# Designing a minibinder against Mini-ribonuclease 3

The target was Mini-ribonuclease 3 from Clostridium.

Target sequence: METGLNAFKEALHLKHVEAGEYSPLALAYIGDAVYELAIRTLVMNRGNMQVNKMHKKTANLVKADAQARFYLLLEEELTDAEKTAYRRGRNAKSFTMPKHATMKDYRMATGFEALMGYLYLTEQFDRMAELLGKGLEQMGELISL

Starting binder: DDDDEEEKEEKFQLFIESAIAQFFKMIKNGASLDALKEFLETIFIAAAKNAPNLDAFIDARRFFKKLAYDAVVELADDDDDDDDDD

Predicted structure:
Amino acid sequence: METGLNAFKEALHLKHVEAGEYSPLALAYIGDAVYELAIRTLVMNRGNMQVNKMHKKTANLVKADAQARFYLLLEEELTDAEKTAYRRGRNAKSFTMPKHATMKDYRMATGFEALMGYLYLTEQFDRMAELLGKGLEQMGELISL
Amino acid sequence: DDDDEEEKEEKFQLFIESAIAQFFKMIKNGASLDALKEFLETIFIAAAKNAPNLDAFIDARRFFKKLAYDAVVELADDDDDDDDDD
């Protein structure tokens, strides 16, 4: 897994940027994609199904309250650096003022996605897999071996 | 110019508030998932044109993406679950 982002760096001519130079919303931006990639992979692996069924199963795991719950399940497992990345995302300046959706869940989802973006950009793929596995297991989303 | 940027942020927040109100009004009035998706595409285009900076666009797009997933969970047709034995 170490070679994934390095392969992109060479092929796409990416400049080196320290993860801390990105805004917390930029970390959440890439973390949103990486987390959803993992979730879509999980959903597809469960078996052949119609696209609407895949969409609904994916949506149940990527919506804001699911990500907020994910963070809460992992909270005591996080290192200080991981908690810092999460808090940067959770406390990021909001440019929206939602009346219906809970602002707490959206802020926590942003923190969780910033954490995922931090781990991705620092190439901590084994750690990402460990945290995703622990959280999904506690949510009852993993098939028993 | 800080004053220009603050004014752009305020205008963008008003736009977003209006879009959120309309989205939930559409849900209250029984809009289909397809109608909600089409509305959100319009909002994404408008946000890209009107956002004062990249962070504002990212925040709005991610927020509306979360709303879209809420709508998928609430409104997606579950009847197809019975036919996944293909």

All structures and binding effects described here were computed, and none was measured.

## The binder's tail and third helix

The first design made the replacement A76L in the binder's tail, where alanine only grazed target Lys56. The computed outcome was positive for binding, and this design became the reference. Leu76 lay against target Asn52 and His55, and its backbone hydrogen-bonded to Lys56. The longer side chain probably covered surface beyond alanine's reach.

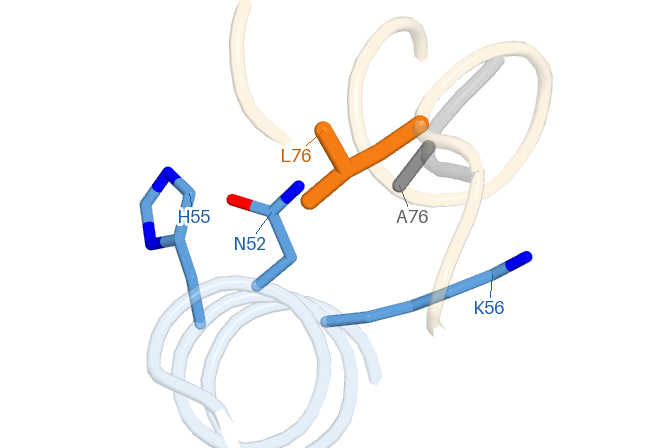
A76L beside target Asn52, His55 and Lys56, with the old side chain gray, the new one orange and target residues blue. Only one of the repeated predictions is pictured each time, with dashes for its possible hydrogen bonds; only those that persist from model to model count as bonds in the text.

Next came I58L+R62L+K65R+D70G in the third helix. Binder Ile58 had touched target Leu25 and Tyr29, while binder Arg62 had met Ala28, hydrogen-bonded to Tyr106 and Thr110, and paired with Glu113. Binder Lys65 had formed salt bridges with target Asp32 and Glu36, and binder Asp70 had sat near target Asp65.

Predicted affinity increased over the reference, and all four replacements were carried forward. On the target, Leu58 additionally reached Ala26, Leu62 rested on Ala28, Asp32 and Tyr106, and Arg65 kept the salt bridges. Gly70 removed a close approach of like charges. Better nonpolar packing and less repulsion may both have helped, but their shares could not be separated.

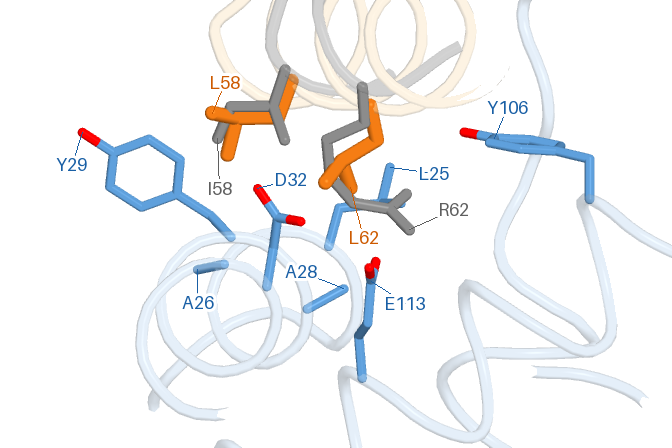
R62L and I58L with target Leu25, Ala26, Ala28, Tyr29, Asp32, Tyr106 and Glu113.

In A35V+D59A+D80E, only binder Asp59 had been a steady part of the interface, hydrogen-bonding to the target's Ser94–Thr96 loop and Tyr106. The combination was predicted to be a wash and was not kept. Binder Ala59 packed against target Leu25 and Phe95, while the other new residues made no lasting contact. Burying a carboxylate means stripping away its water, so the lost hydrogen bonds may have been worth little overall.

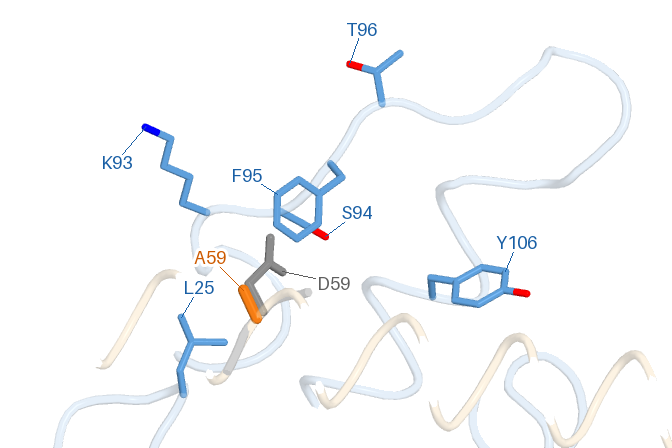
D59A with target Leu25, Lys93 through Thr96, and Tyr106.

V72S replaced a binder valine that rested on target His55 and Ala59. With serine there, the binder was expected to bind about as before, and the reference stayed. Ser72 hydrogen-bonded to His55, apparently an even trade for the nonpolar contact.

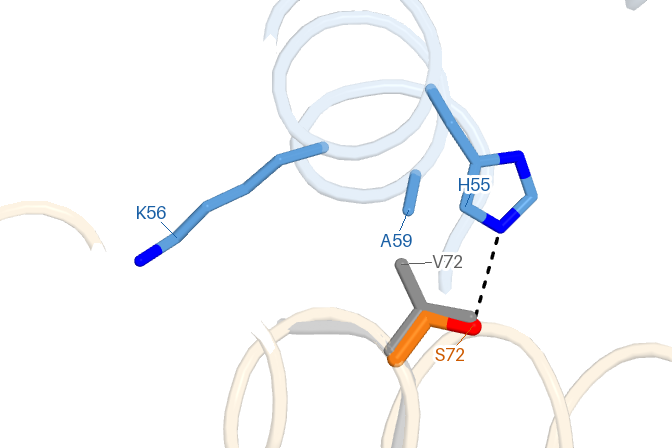
V72S with target His55, Lys56 and Ala59.

## The target's Phe95 loop and the surrounding surface

A56D+F63L+L67V altered three positions in the third helix. Binder Ala56 had touched target Phe95, binder Phe63 had lain on Thr96 and Tyr106, and binder Leu67 had no steady partner on the target. The computation gave much weaker binding, and the design was dropped. Asp56 paired with target Lys93, Leu63 met Phe95, Met97 and Tyr106, and Val67 reached Tyr106. Some other contacts with the loop disappeared, but this design alone could not show which replacement was responsible.

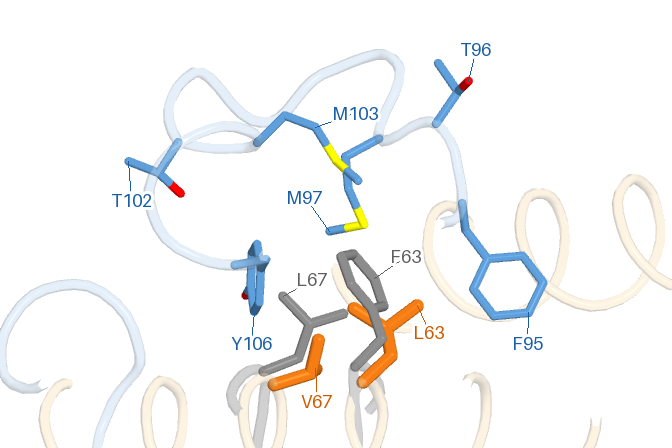
F63L and L67V with target Phe95, Thr96, Met97, Thr102, Met103 and Tyr106.

The next design was I20L+L58I+D78Y. Binder Ile20 had brushed target Thr96 and Lys99, binder Leu58 had covered Leu25, Ala26 and Tyr29, and binder Asp78 had touched Lys53 and paired with Lys56. The modelled hold on the target loosened greatly, so the reference stood. Leu20 made no lasting contact, Ile58 missed target Ala26, and Tyr78 gave up the salt bridge to lie against target Asn52. Any of these losses could have contributed.

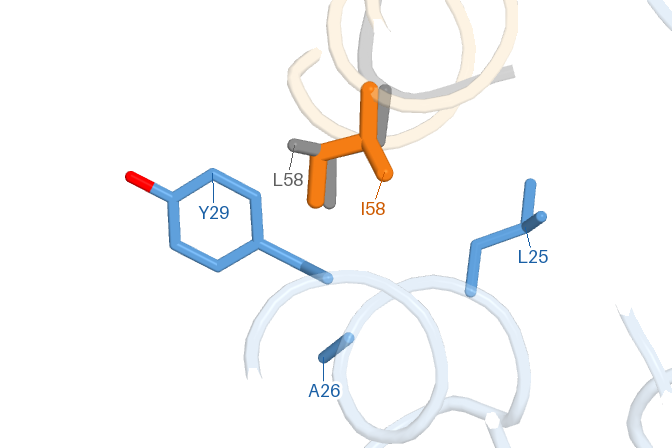
L58I with target Leu25, Ala26 and Tyr29.

Q13V+D78Q+D81E changed binder Gln13, which lay on target Phe95 from the first helix, along with Asp78 and Asp81 in the tail, beside target Lys56 and Lys53. The computed outcome was negative for binding, and the replacements were discarded. Val13 still touched Phe95, but Gln78 and Glu81 held nothing steadily. Although binder Asp77 took over the salt bridge, the binder's backbone hydrogen bonds to Lys56 vanished. A less well seated tail was one possible cause.

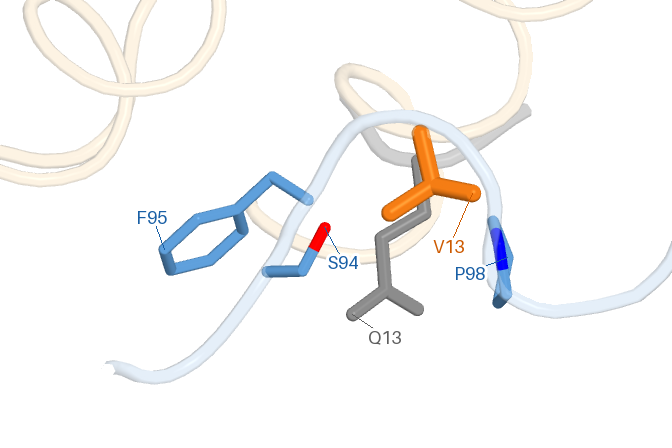
Q13V with target Ser94, Phe95 and Pro98.

## The binder's third helix along the target's face

D55E+R61K+R65E replaced binder Asp55, which hydrogen-bonded to target Ser23 and touched Leu25, binder Arg61, which lay on Tyr29, and binder Arg65, the partner of Asp32 and Glu36. Predicted affinity fell far below that of the reference, which was retained. No reliable bound arrangement emerged, so new contacts could not be assigned. Placing Glu65 opposite the target's carboxylates would plausibly turn attraction into repulsion, though it was not tested alone.

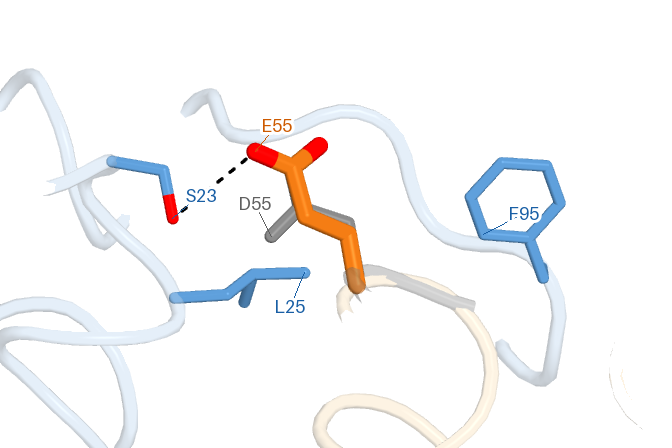
D55E with target Ser23, Leu25 and Phe95.

L67V was then tried by itself, at a binder leucine with no steady target contact. It was predicted to be a major setback and was not adopted. Val67 only skimmed target Ala64 and Tyr106, while binder Tyr69 lost its contacts with Glu36 and Lys63. Valine is shorter and favors helices less than leucine, so it may have disturbed the helix or its seating. This replacement could also have accounted for the loss in A56D+F63L+L67V.

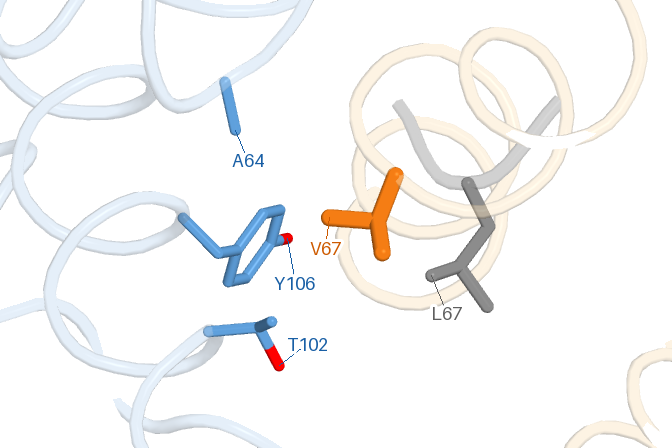
L67V with target Ala64, Thr102 and Tyr106.

D59N+R65A+D78E+D81W changed binder Asp59, bonded to the target's Phe95 loop and Tyr106, and binder Arg65, paired with Asp32 and Glu36. It also changed the tail aspartates beside target Lys56 and Lys53. This variant was expected to bind far more loosely and was set aside. Asn59 met target Leu25, Phe95 and the Lys93 backbone, Glu78 kept its salt bridge, and Trp81 lay on Lys53. Ala65 reached nothing, which made the missing positive charge a likely, though unproven, contributor.

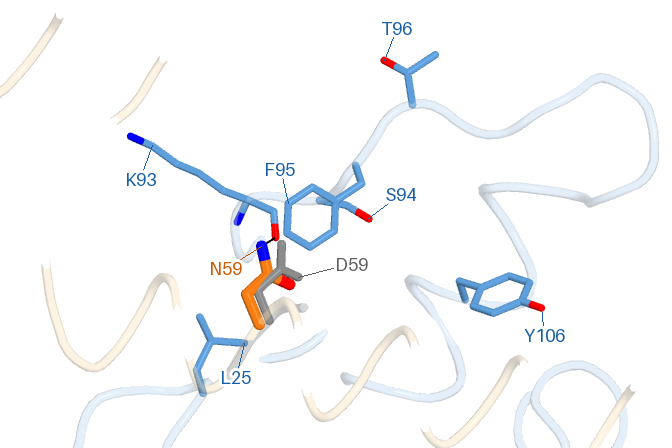
D59N with target Leu25, Lys93 through Thr96, and Tyr106.

D59A+F63L+D77E again replaced binder Asp59, with its hydrogen bonds to the loop and Tyr106, and binder Phe63, which rested on target Thr96 and Tyr106. Binder Asp77 had made a backbone hydrogen bond to target Asn52. The computation gave tighter binding, and this design became the reference.

Binder Ala59 packed against target Leu25 and Phe95, Leu63 met Phe95, Met97 and Tyr106, and Glu77 had no lasting partner. From the first helix, binder Ile16 moved onto Phe95 and Glu17 hydrogen-bonded to Thr96. Smaller nonpolar side chains may have let the loop settle between the helices. Both D59A and F63L had appeared earlier in designs that brought no gain, so their value probably depended on the accompanying replacements.

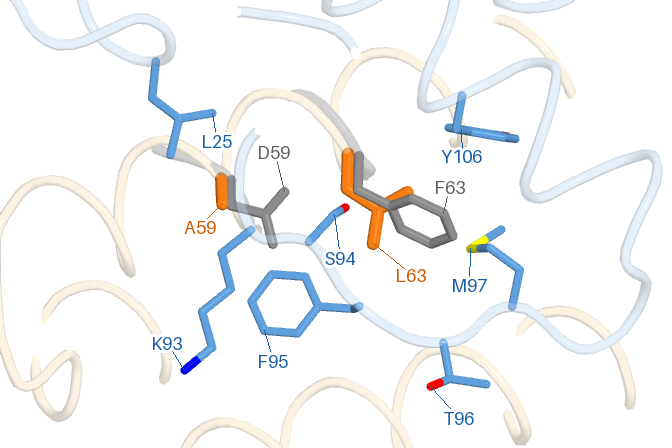
D59A and F63L with target Leu25, Lys93 through Met97, and Tyr106.

D55A+A60M+L62F+L67S followed. In the reference, binder Asp55 bonded to target Ser23, binder Ala60 touched Phe95, binder Leu62 lay on Ala28 and Asp32, and binder Leu67 now reached Tyr106. The predicted hold loosened sharply, and the design was dropped. Its placement on the target was too uncertain to read contacts from. Crowding by the larger side chains, removal of the Ser23 bond and loss of Leu67 were all possible causes.

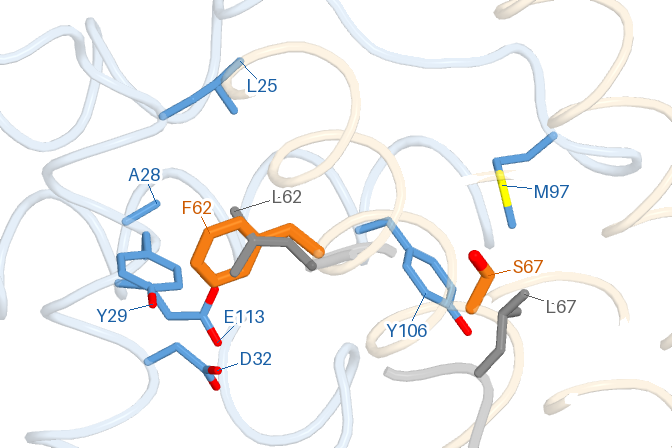
L62F and L67S, overlaid on the reference's pose, with target Leu25, Ala28, Tyr29, Asp32, Met97, Tyr106 and Glu113.

## The rim of the interface and the target's Tyr29

A56D was tried alone, at a binder alanine that now only grazed target Phe95. The computed outcome was essentially flat for binding, and the reference stayed. Asp56 formed a salt bridge with target Lys93, while binder Asp78 lost its own with Lys56. The changes may have cancelled, or such pairs may have contributed little in competition with water.

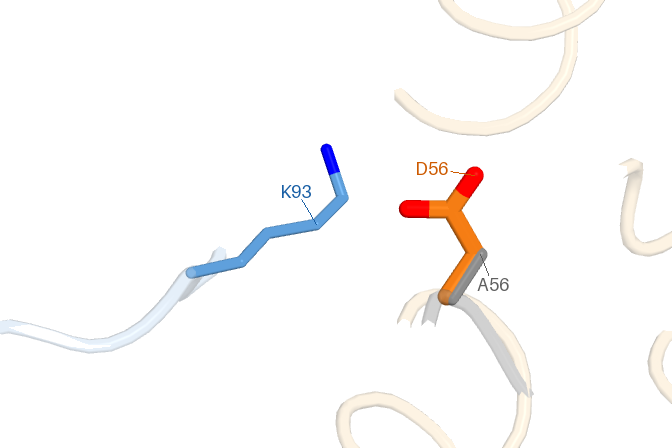
A56D with target Lys93.

Q13A shortened the binder glutamine lying on target Phe95. Predicted affinity roughly matched the reference, and the replacement was not kept. Ala13 still touched the ring, suggesting that glutamine's amide had added little.

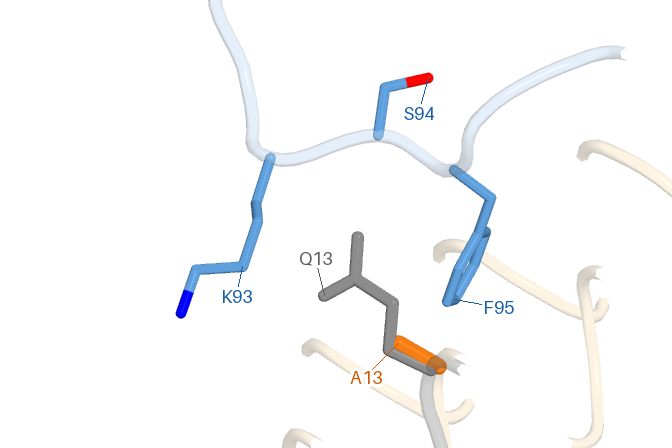
Q13A with target Lys93, Ser94 and Phe95.

D80E lengthened a binder tail residue that had no steady target contact. It was predicted to make little difference and was left out. Glu80 found no partner either, and the salt bridge between binder Asp78 and target Lys56 disappeared, which suggested that this pair was dispensable.

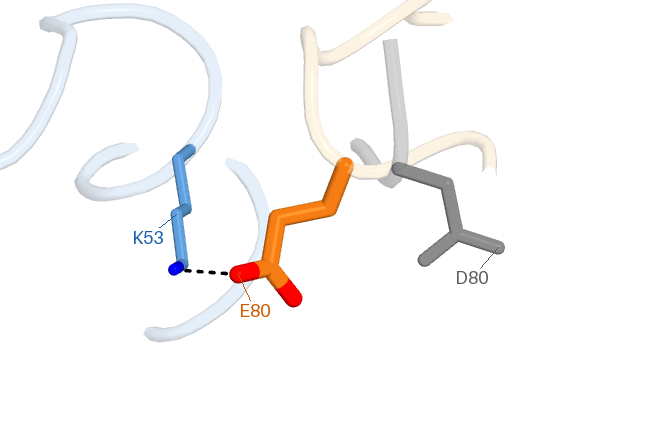
D80E with target Lys53.

L58P+R61S+R65F replaced binder Leu58, on target Leu25, Ala26 and Tyr29, binder Arg61, now on Tyr29 and paired with Asp32, and binder Arg65, paired with Asp32 and Glu36. The variant was expected to bind much more loosely and was discarded. It yielded no trustworthy bound structure. Proline probably disrupted the helix, and losing both arginines would have left the target's acidic patch without its partners.

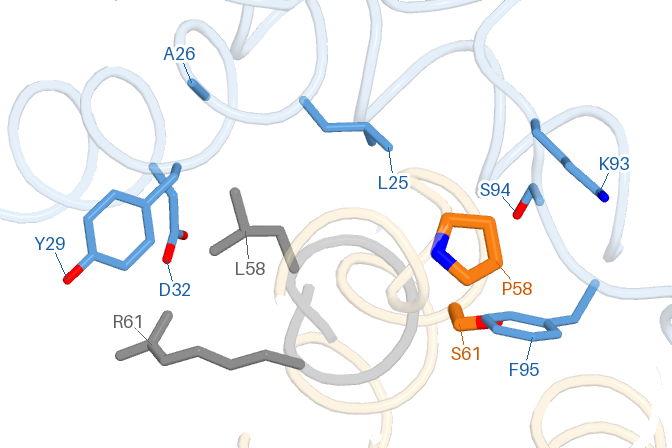
L58P and R61S, overlaid on the reference's pose, with target Leu25, Ala26, Tyr29, Asp32 and Lys93 through Phe95.

F12Y+R61Y+D79N changed binder Phe12, on target Phe95, binder Arg61, on Tyr29 and Asp32, and binder Asp79, which brushed Lys53. Computed binding was about unaltered, and the reference remained. Tyr12 and Tyr61 kept the contacts with the target's rings, while Asn79 had no steady partner. The salt bridge from binder position 61 seemed expendable, perhaps because Arg65 was still present.

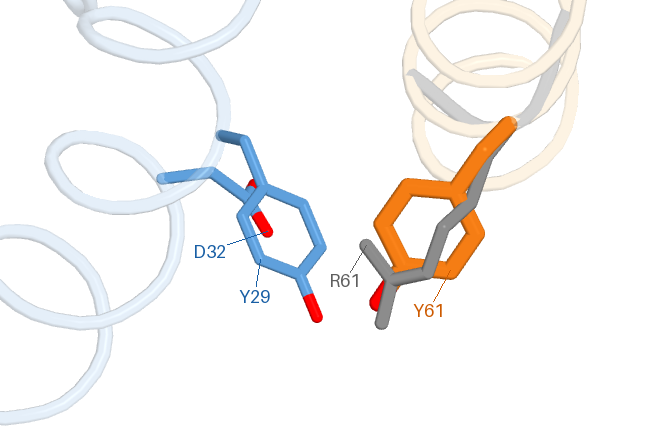
R61Y with target Tyr29 and Asp32.

## The whole interface

The best design carried I58L+D59A+R62L+F63L+K65R+D70G+A76L+D77E. It was predicted to bind far better than the starting binder, with a confidently modelled interface.

Final binder: DDDDEEEKEEKFQLFIESAIAQFFKMIKNGASLDALKEFLETIFIAAAKNAPNLDAFLAARLLFRKLAYGAVVELLEDDDDDDDDD

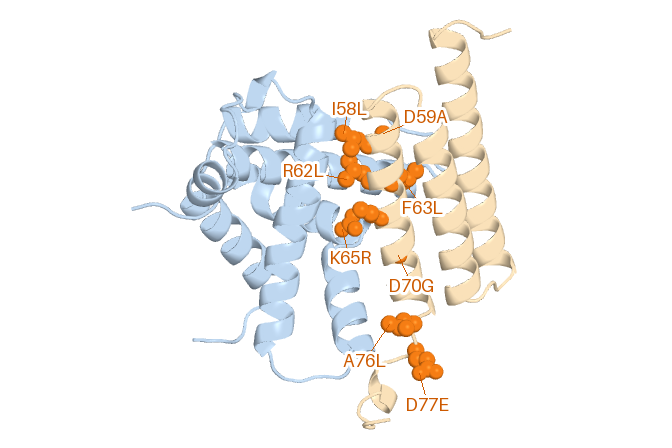
The final complex, with the target pale blue, the binder pale orange and side chains that differ from the start as orange spheres.

The predictions favored a largely nonpolar face on the binder's third helix. Leucines at binder positions 58 and 62 covered the target's Leu25–Tyr29 stretch, while alanines at 59 and 60 and leucine at 63 enclosed target Phe95 together with the first helix. Most of this evidence came from combined replacements. The clearest individual preferences were for leucine over valine at binder position 67 and leucine over alanine at 76, beside target Asn52 and His55.

Among polar contacts, the better designs kept a positive side chain at binder position 65, facing target Asp32 and Glu36, and had no acid at 70, near target Asp65. They also retained binder Asp55 at target Ser23, Lys66 at Glu113 and Tyr69 at Glu36, though none was tested alone. Binder positions 13, 56, 72 and 80 tolerated the single replacements tried, without predicted gain.

The predictions argued against shortening binder Leu67 and, less directly, against removing or reversing the charge at 65, placing proline in the third helix, or putting bulkier side chains at 60 and 62.